# Redesigning a nanobody against RNA polymerase subunit epsilon

The target is DNA-directed RNA polymerase subunit epsilon from Streptococcus pyogenes serotype M3: MIYKVFYQETKDQSPRRESTKALYLNIDATDELDGRIKARRLVEDNTYYNVEFIELLSDKHLDYEKETGVFELTEF

The starting binder is a 124-residue nanobody: QVQLQESGGGLVQAGGSLRLSCTTSGFTFSRYAMSWFRQAPGEEREFVGAINLKRGKTDYADSVKGRFTISRDNAKNTFYLQMNSLKTEDTAVYYCAKGKYFPIKRDESKYDYWGQGTQVTVSS

Predicted starting complex, target first:
């Protein structure tokens, strides 16, 4: 299942910089909640990012994201 | 702009010592794994060692354990490779690299910025 993680980078102690970014994780999970917990843990264990929220992508939404040319899975 | 610059390479006799420096800018130094790799002519790039400043951990390739030591100066955004008991097989171009994330990885694909390299030549 593909999870879209929305996050912010705290870039070199610049507290005014606001940008929400996204990354995509392939998570092997038993249900949507289990997948969101695993996705958050992966990001928090491997990065300094502030996770805002996590969305499970439907097959239709995933196809749209792949077609726009910006989709890329993240591997830690 | 992320920048890394190696210095301190040169020619040294076997059994000698040399210290490499990697000066960094354009990122928060303490948030990433920082590593040294090396490449001898005709060979693949090889992991030498790394430091994770968040946890204060180091990791070294078996071939350099006990001879090489990584240290850092956070105030100067600089980390060092102290190389002792040098051998002719240590001859290579040495690169410093910034990890994409803070865990130490030996896989070079986990590093997104690299220095230009500094030549180390160990003569017998």
């Amino acid at each position: 299942m593909i999870y879209k993680v929305f996050y912010q980078e705290t870039k070199d102690q610049s507290p005014r910089r606001e940008s929400t970014k996204a990354l995509y994780l392939n998570i092997d999970a038993t249900d949507e909640l289990d997948g969101r917990i695993k996705a958050r843990r992966l990001v928090e264990d491997n990065t300094y990012y502030n996770v805002e929220f996590i969305e499970l992508l439907s097959d239709k939404h995933l196809d749209y994201e792949k077609e726009t040319g910006v989709f890329e899975l993240t591997e830690f | 702009q992320v920048q890394l610059q190696e210095s301190g390479g040169g020619l040294v006799q076997a059994g000698g010592s040399l210290r490499l420096s990697c000066t960094t800018s354009g990122f928060t130094f303490s948030r990433y794994a920082m590593s040294w790799f090396r490449q001898a002519p005709g060979e693949e790039r090889e992991f030498v060692g790394a430091i994770n400043l968040k946890r204060g951990k180091t990791d070294y390739a078996d071939s350099v354990k006990g001879r090489f030591t990584i240290s850092r100066d956070n105030a100067k955004n600089t980390f060092y490779l102290q190389m002792n008991s040098l051998k002719t097989e240590d001859t290579a171009v040495y690169y410093c690299a910034k990890g994409k994330y803070f865990p130490i990885k030996r896989d070079e694909s986990k590093y997104d910025y690299w220095g230009q390299g500094t030549q180390v030549t160990v003569s017998s």

The site centres on a target helix ending in Asp45 and Asn46, followed by a loop carrying Thr47 and Tyr48. The nanobody's CDR3 loop lies against this junction and the target's terminal Phe76, while CDR1 reaches target Thr10, Asp12 and Tyr48. Numbering runs sequentially along each chain, without an antibody scheme.

Every structure and outcome here is a prediction, with no binding measurements behind it. Each trial alters the parent sequence, the best design so far, and is compared with it.

1. Pro103Arg replaces a CDR3 proline that rests against target Asn46. The variant ranks lower and has no reliable pose. Losing proline's rigidity may cost something in this version of the loop.

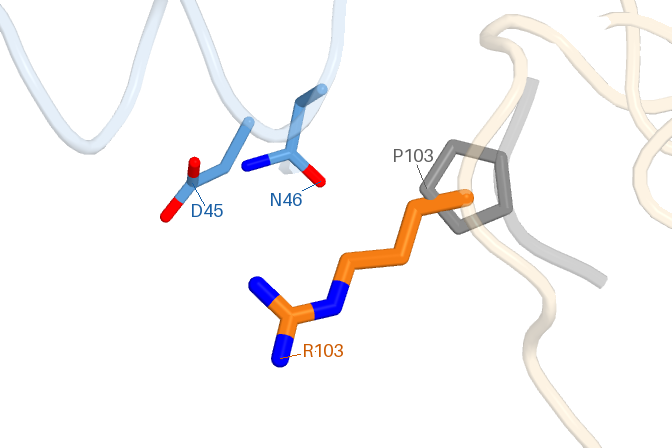
Pro103Arg beside target Asp45 and Asn46, with the old side chain gray, the new one orange and target residues blue. The close-ups each come from a single predicted structure, whose polar contacts are dashed; only those that persist from model to model count as bonds in the text.

2. Thr28Tyr + Tyr101Thr + Phe102Thr changes two loops. Thr28 hydrogen-bonds to target Asp12, Tyr101 touches target Thr47 and Phe76, and Phe102 covers target Asp45 through Thr47. The result ranks far lower and cannot be placed with confidence. Two small threonines probably cover less surface than the rings did, though the replacement at 28 may contribute.

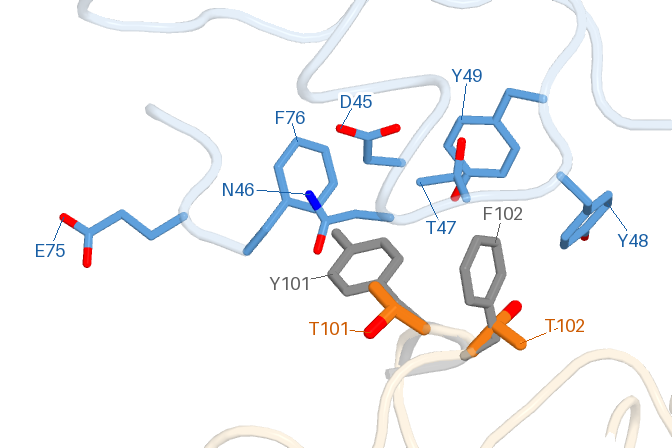
Tyr101Thr and Phe102Thr laid onto the parent's pose, near target Asp45 through Tyr49 and Phe76.

3. Arg31Ser + Tyr101Gln + Phe102Leu replaces the same two rings, along with an arginine that hydrogen-bonds to the backbone of target Thr10 and leans on target Tyr48. This design ranks far lower. Its pose is uncertain, and with three contacting side chains changed, none can be singled out.

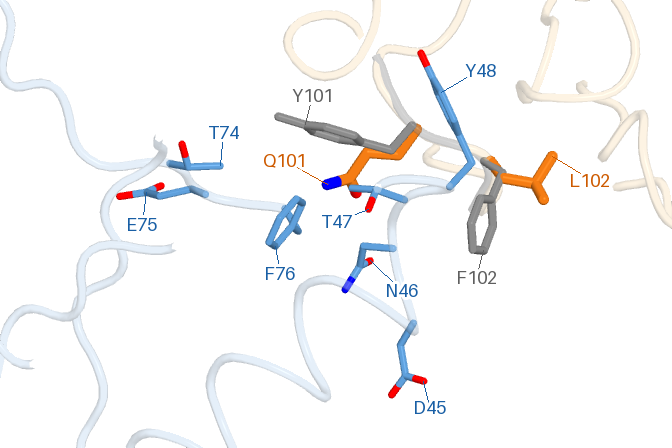
Tyr101Gln and Phe102Leu laid onto the parent's pose, near target Asn46, Thr47 and Phe76.

4. Met34Pro + Phe102Leu + Pro103Gly alters both residues touching target Asn46, plus a methionine with no stable target contact. It ranks far below the parent sequence, and no dependable pose emerges. Proline at 34 might disturb the nanobody's fold, while glycine at 103 might loosen CDR3.

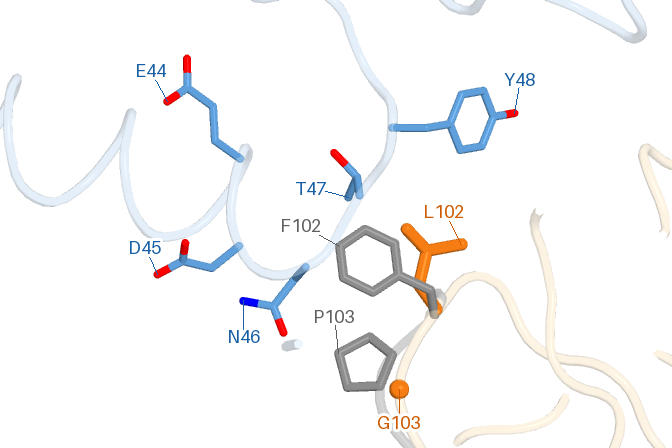
Phe102Leu and Pro103Gly laid onto the parent's pose, beside target Glu44 through Tyr48.

5. Arg31Lys + Tyr101Trp + Phe102Tyr puts related side chains at positions that together touch target Thr10, Asp45 through Tyr48, and Phe76. The combination ranks lower, with no clear placement. Keeping charge and aromatic character appears insufficient, so exact shape may matter at one or more of these positions.

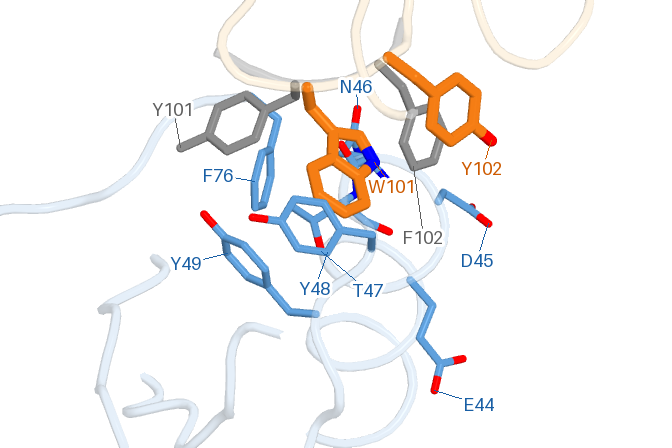
Tyr101Trp and Phe102Tyr laid onto the parent's pose, near target Glu44 through Tyr49 and Phe76.

6. Phe102Gly removes the ring lying across target Asp45, Asn46 and Thr47. The design ranks lower, and its pose is unresolved. The likely cost is lost packing, with nothing added to make up for it.

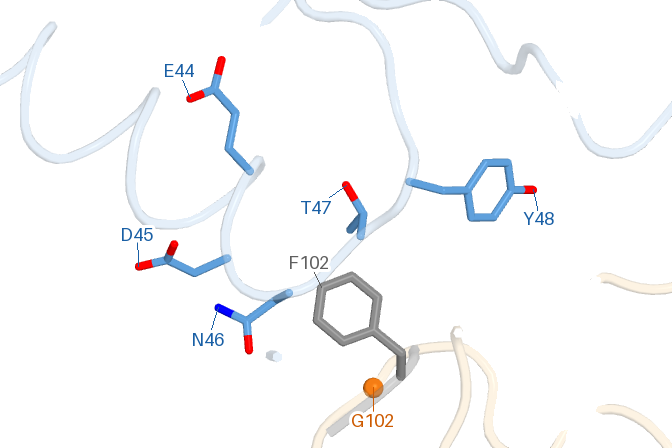
Phe102Gly beside target Glu44 through Tyr48.

7. Phe102Leu + Pro103Ser + Arg106Glu changes the pair at the target's helix end and an arginine with no lasting contact. The ranking is about the same, so the parent sequence stays. Leu102 touches target Asn46 and Thr47 and makes a backbone-to-backbone hydrogen bond with that asparagine, to which Ser103 also bonds. These polar contacts may offset the missing ring.

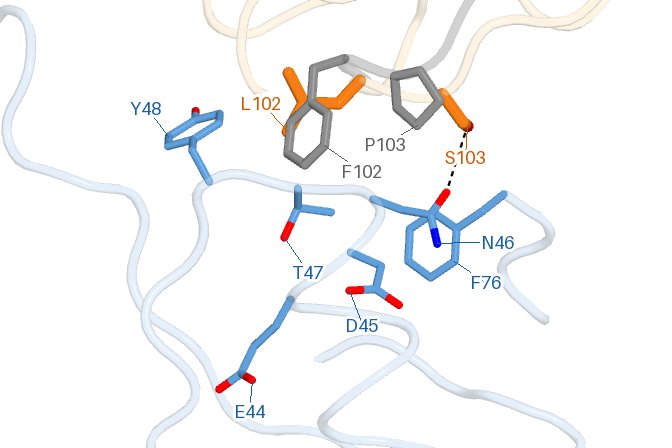
Phe102Leu and Pro103Ser near target Asp45, Asn46 and Thr47.

8. Arg31His + Pro103Arg + Ile104Val replaces the arginine on target Thr10 and Tyr48, the proline on target Asn46, and an isoleucine without a steady contact. It ranks higher and becomes the parent sequence. His31 rests against target Thr10 and Tyr48, while Arg103 hydrogen-bonds to target Asn46 and the backbone of target Asp45. Binder Lys54 gains contact with target Tyr48 as binder Tyr32 loses it, and binder Thr28 gives up a hydrogen bond to target Asp12. Arginine suits the exposed carbonyls at a helix end, but it ranks lower alone in trial 1, so any benefit seems to depend on the accompanying replacements.

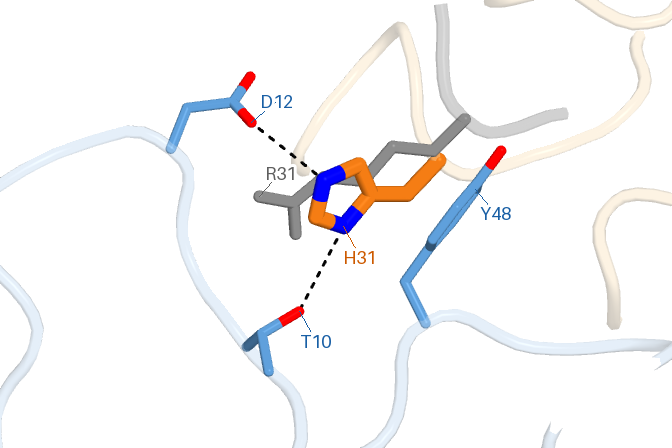
Arg31His among target Thr10, Asp12 and Tyr48.

9. Leu53Trp + Lys57Ser + Phe102Gly changes two CDR2 residues lacking stable contacts, and the phenylalanine that now spans target Asp45 through Tyr48 and bonds to target Asn46 through the backbone. The variant ranks higher, and all three replacements carry forward. In a shifted pose, Trp53 lies against target Thr47 and Tyr48 and hydrogen-bonds to the backbone of target Asp45. Gly102 keeps the backbone bond. Binder Arg103 loses its hydrogen bonds but settles against target Asp45, and binder Lys54 leaves target Tyr48. Since Phe102Gly alone ranks lower in trial 6, tryptophan plausibly takes over the old ring's job, with glycine making room.

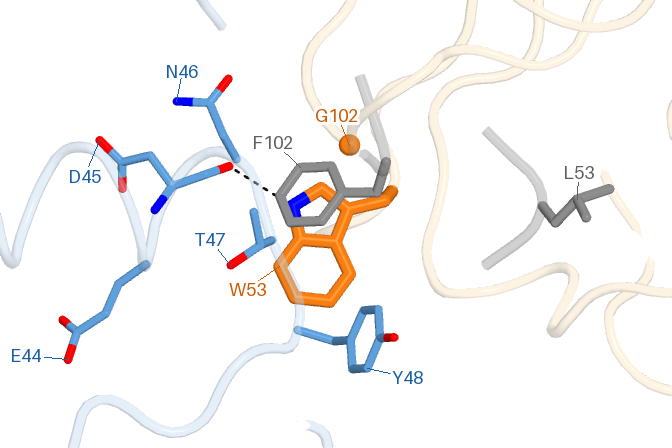
Leu53Trp and Phe102Gly beside target Glu44 through Tyr48.

10. Phe29Ile replaces a CDR1 residue with no consistent target contact. This design ranks higher and is the new parent sequence. Ile29 has no steady contact either, so the interface does not explain the gain.

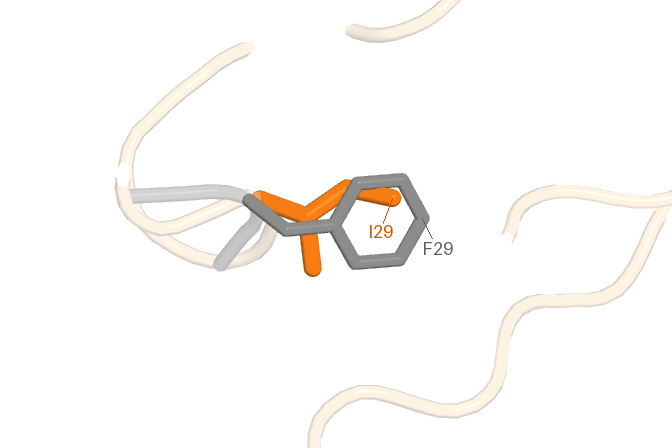
Phe29Ile, with no target residue near enough to draw.

11. Trp53Gln + Tyr101Pro + Gly102Thr replaces the tryptophan on target Asp45, Thr47 and Tyr48, the tyrosine now on target Asn46, Thr74 and Phe76, and the glycine bonded to target Asn46. It ranks far lower. The nanobody adopts a different pose, with Gln53 hydrogen-bonding to target Gln13, Tyr48 and Tyr49. Pro101 meets target Glu9, Gln13 and Tyr49, and Thr102 grazes that last residue. These new contacts apparently cannot replace the aromatic packing and the backbone bond at the helix end.

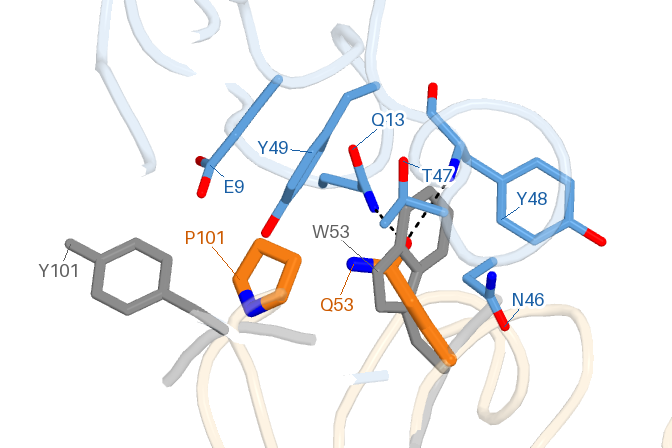
Trp53Gln and Tyr101Pro near target Glu9, Gln13 and Asn46 through Tyr49, with the old binder laid onto the new pose.

12. Tyr101Ala + Gly102Val + Lys110Arg alters the same CDR3 pair on target Asn46, plus a lysine that brushes target Glu75 and Phe76. The design ranks far lower and lacks a trustworthy pose. Alanine removes most of the packing surface at 101, and branched valine may crowd the backbone contact at 102.

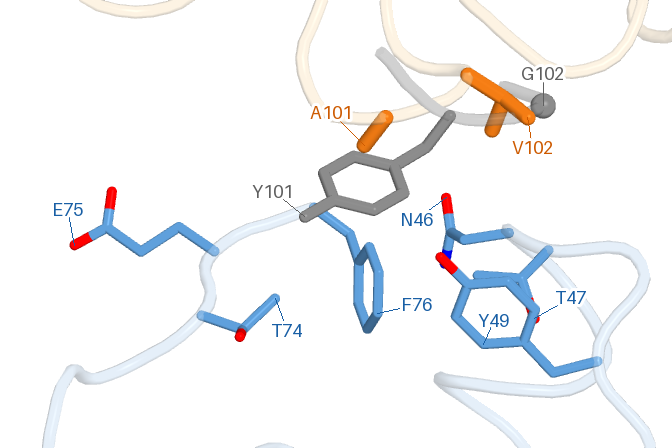
Tyr101Ala and Gly102Val near target Asn46, Thr47, Thr74 and Phe76.

13. Trp53Glu + Gly102Gln + Lys105Arg replaces the ring on target Thr47 and Tyr48, the glycine at target Asn46, and a lysine that skims target Phe76. The outcome is a far lower rank. The pose shifts, leaving Glu53 without a stable contact. Gln102 retains the backbone bond, while binder Arg105 and Lys54 hydrogen-bond to the target backbone at Phe76 and Glu44, respectively. Losing the indole is a likely cost, perhaps compounded by a negative charge near target Glu44 and Asp45.

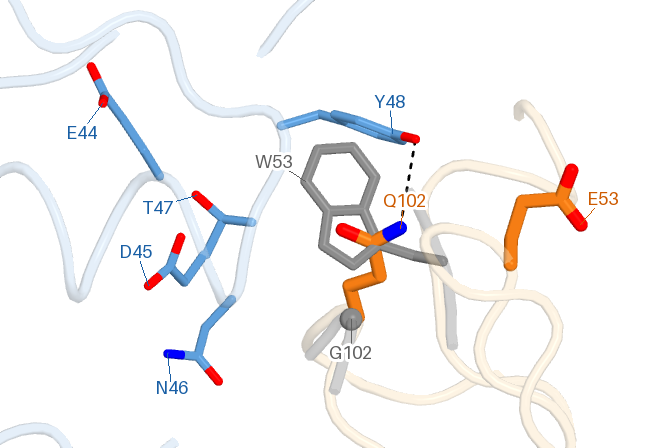
Trp53Glu and Gly102Gln beside target Glu44 through Tyr48.

14. His31Arg + Gly99Ala + Arg103Ser changes the histidine on target Tyr48, a glycine with no steady contact, and the arginine against target Asp45 and Asn46. This combination ranks lower. Arg31 still touches target Tyr48, Ala99 gains no lasting contact, and Ser103 hydrogen-bonds to target Asn46. The shorter serine may cover the helix end less well, although its effect is not isolated.

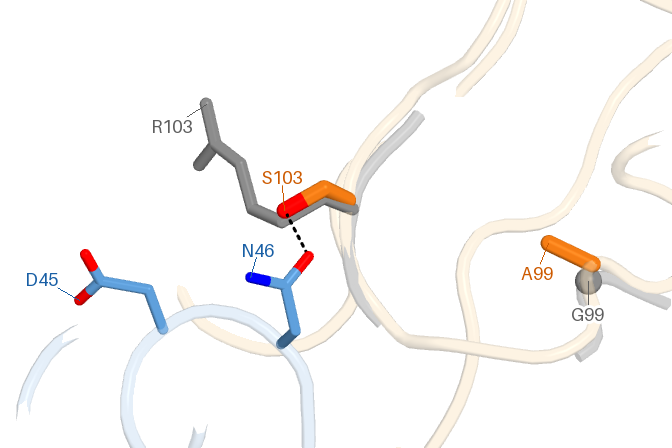
Gly99Ala and Arg103Ser with target Asp45 and Asn46.

15. His31Tyr + Trp53Thr + Arg103Asn replaces three residues that together cover target Asp45 through Tyr48. It ranks far lower, and its placement is unreliable. Smaller side chains at 53 and 103 probably leave much of that stretch uncovered.

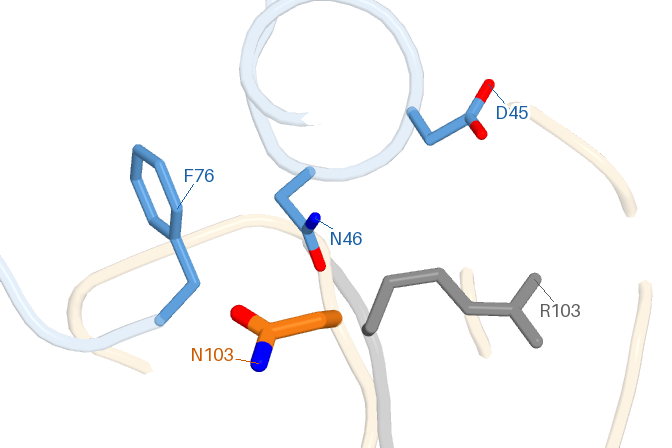
Arg103Asn near target Asp45, Asn46 and Phe76.

16. Tyr101Phe removes the hydroxyl from the ring touching target Asn46, Thr74 and Phe76. It ranks about level with the parent sequence, which is retained. Phe101 keeps those contacts and also reaches target Thr47, suggesting that the ring does the work and the hydroxyl adds little.

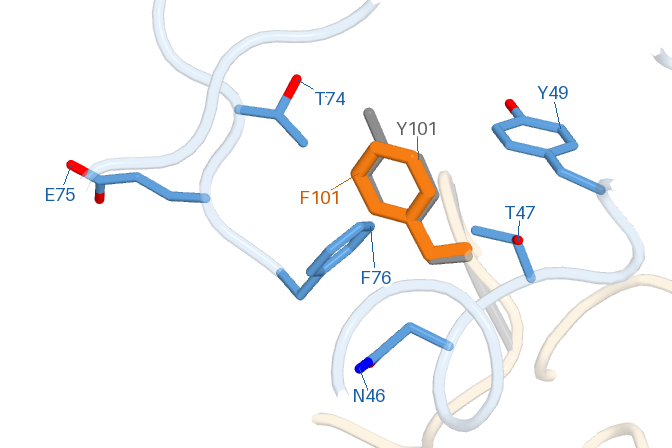
Tyr101Phe among target Asn46, Thr47, Thr74 and Phe76.

17. Trp53Leu restores the starting residue where tryptophan contacts target Asp45, Thr47 and Tyr48. The reversion ranks lower. Leu53 touches only target Thr47, while binder Tyr101 loses target Asn46 and binder Arg103 loses target Asp45. This single replacement isolates tryptophan's contribution, which likely comes from its broad ring and its hydrogen-bonding NH, both absent in leucine.

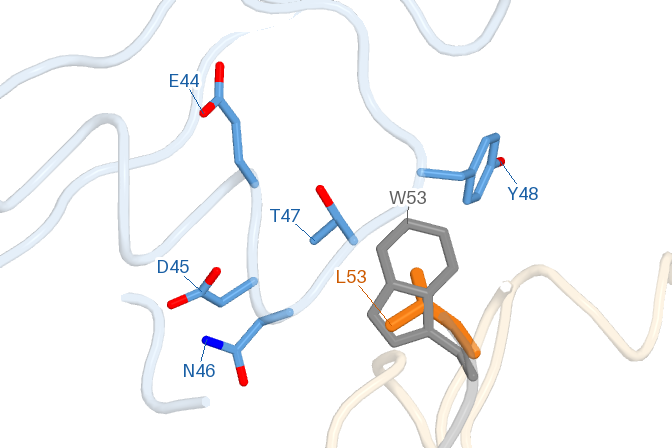
Trp53Leu beside target Glu44 through Tyr48.

The best design comes from trial 10 and carries Phe29Ile + Arg31His + Leu53Trp + Lys57Ser + Phe102Gly + Pro103Arg + Ile104Val. It ranks far higher than the start, and its interface is predicted with confidence.

Final sequence: QVQLQESGGGLVQAGGSLRLSCTTSGFTISHYAMSWFRQAPGEEREFVGAINWKRGSTDYADSVKGRFTISRDNAKNTFYLQMNSLKTEDTAVYYCAKGKYGRVKRDESKYDYWGQGTQVTVSS

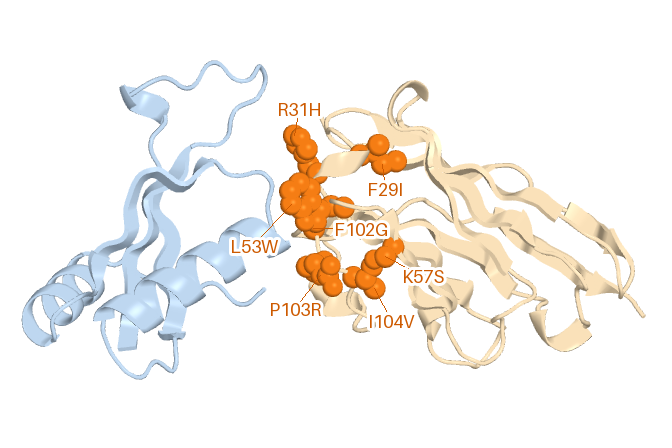
The final complex, with the target pale blue, the binder pale orange and side chains that differ from the start as orange spheres.

The predictions favor a binder that covers target Asp45 through Tyr48 and hydrogen-bonds to the backbone there. At binder position 53 they favor tryptophan, which does both. Position 101 suits a tyrosine or phenylalanine ring reaching from target Asn46 to Thr74 and Phe76. Position 102 supplies a backbone bond to target Asn46, and glycine serves there in the design carrying Trp53. Binder His31 on target Tyr48 and binder Arg103 on the helix end complete the interface, though their support comes only from combined replacements. Isoleucine is favored at binder position 29 for reasons the contacts do not reveal.

The predictions disfavor removing an interface ring with nothing to compensate, and combinations that put small or polar side chains at 53 or 101 rank far lower, even when new hydrogen bonds form.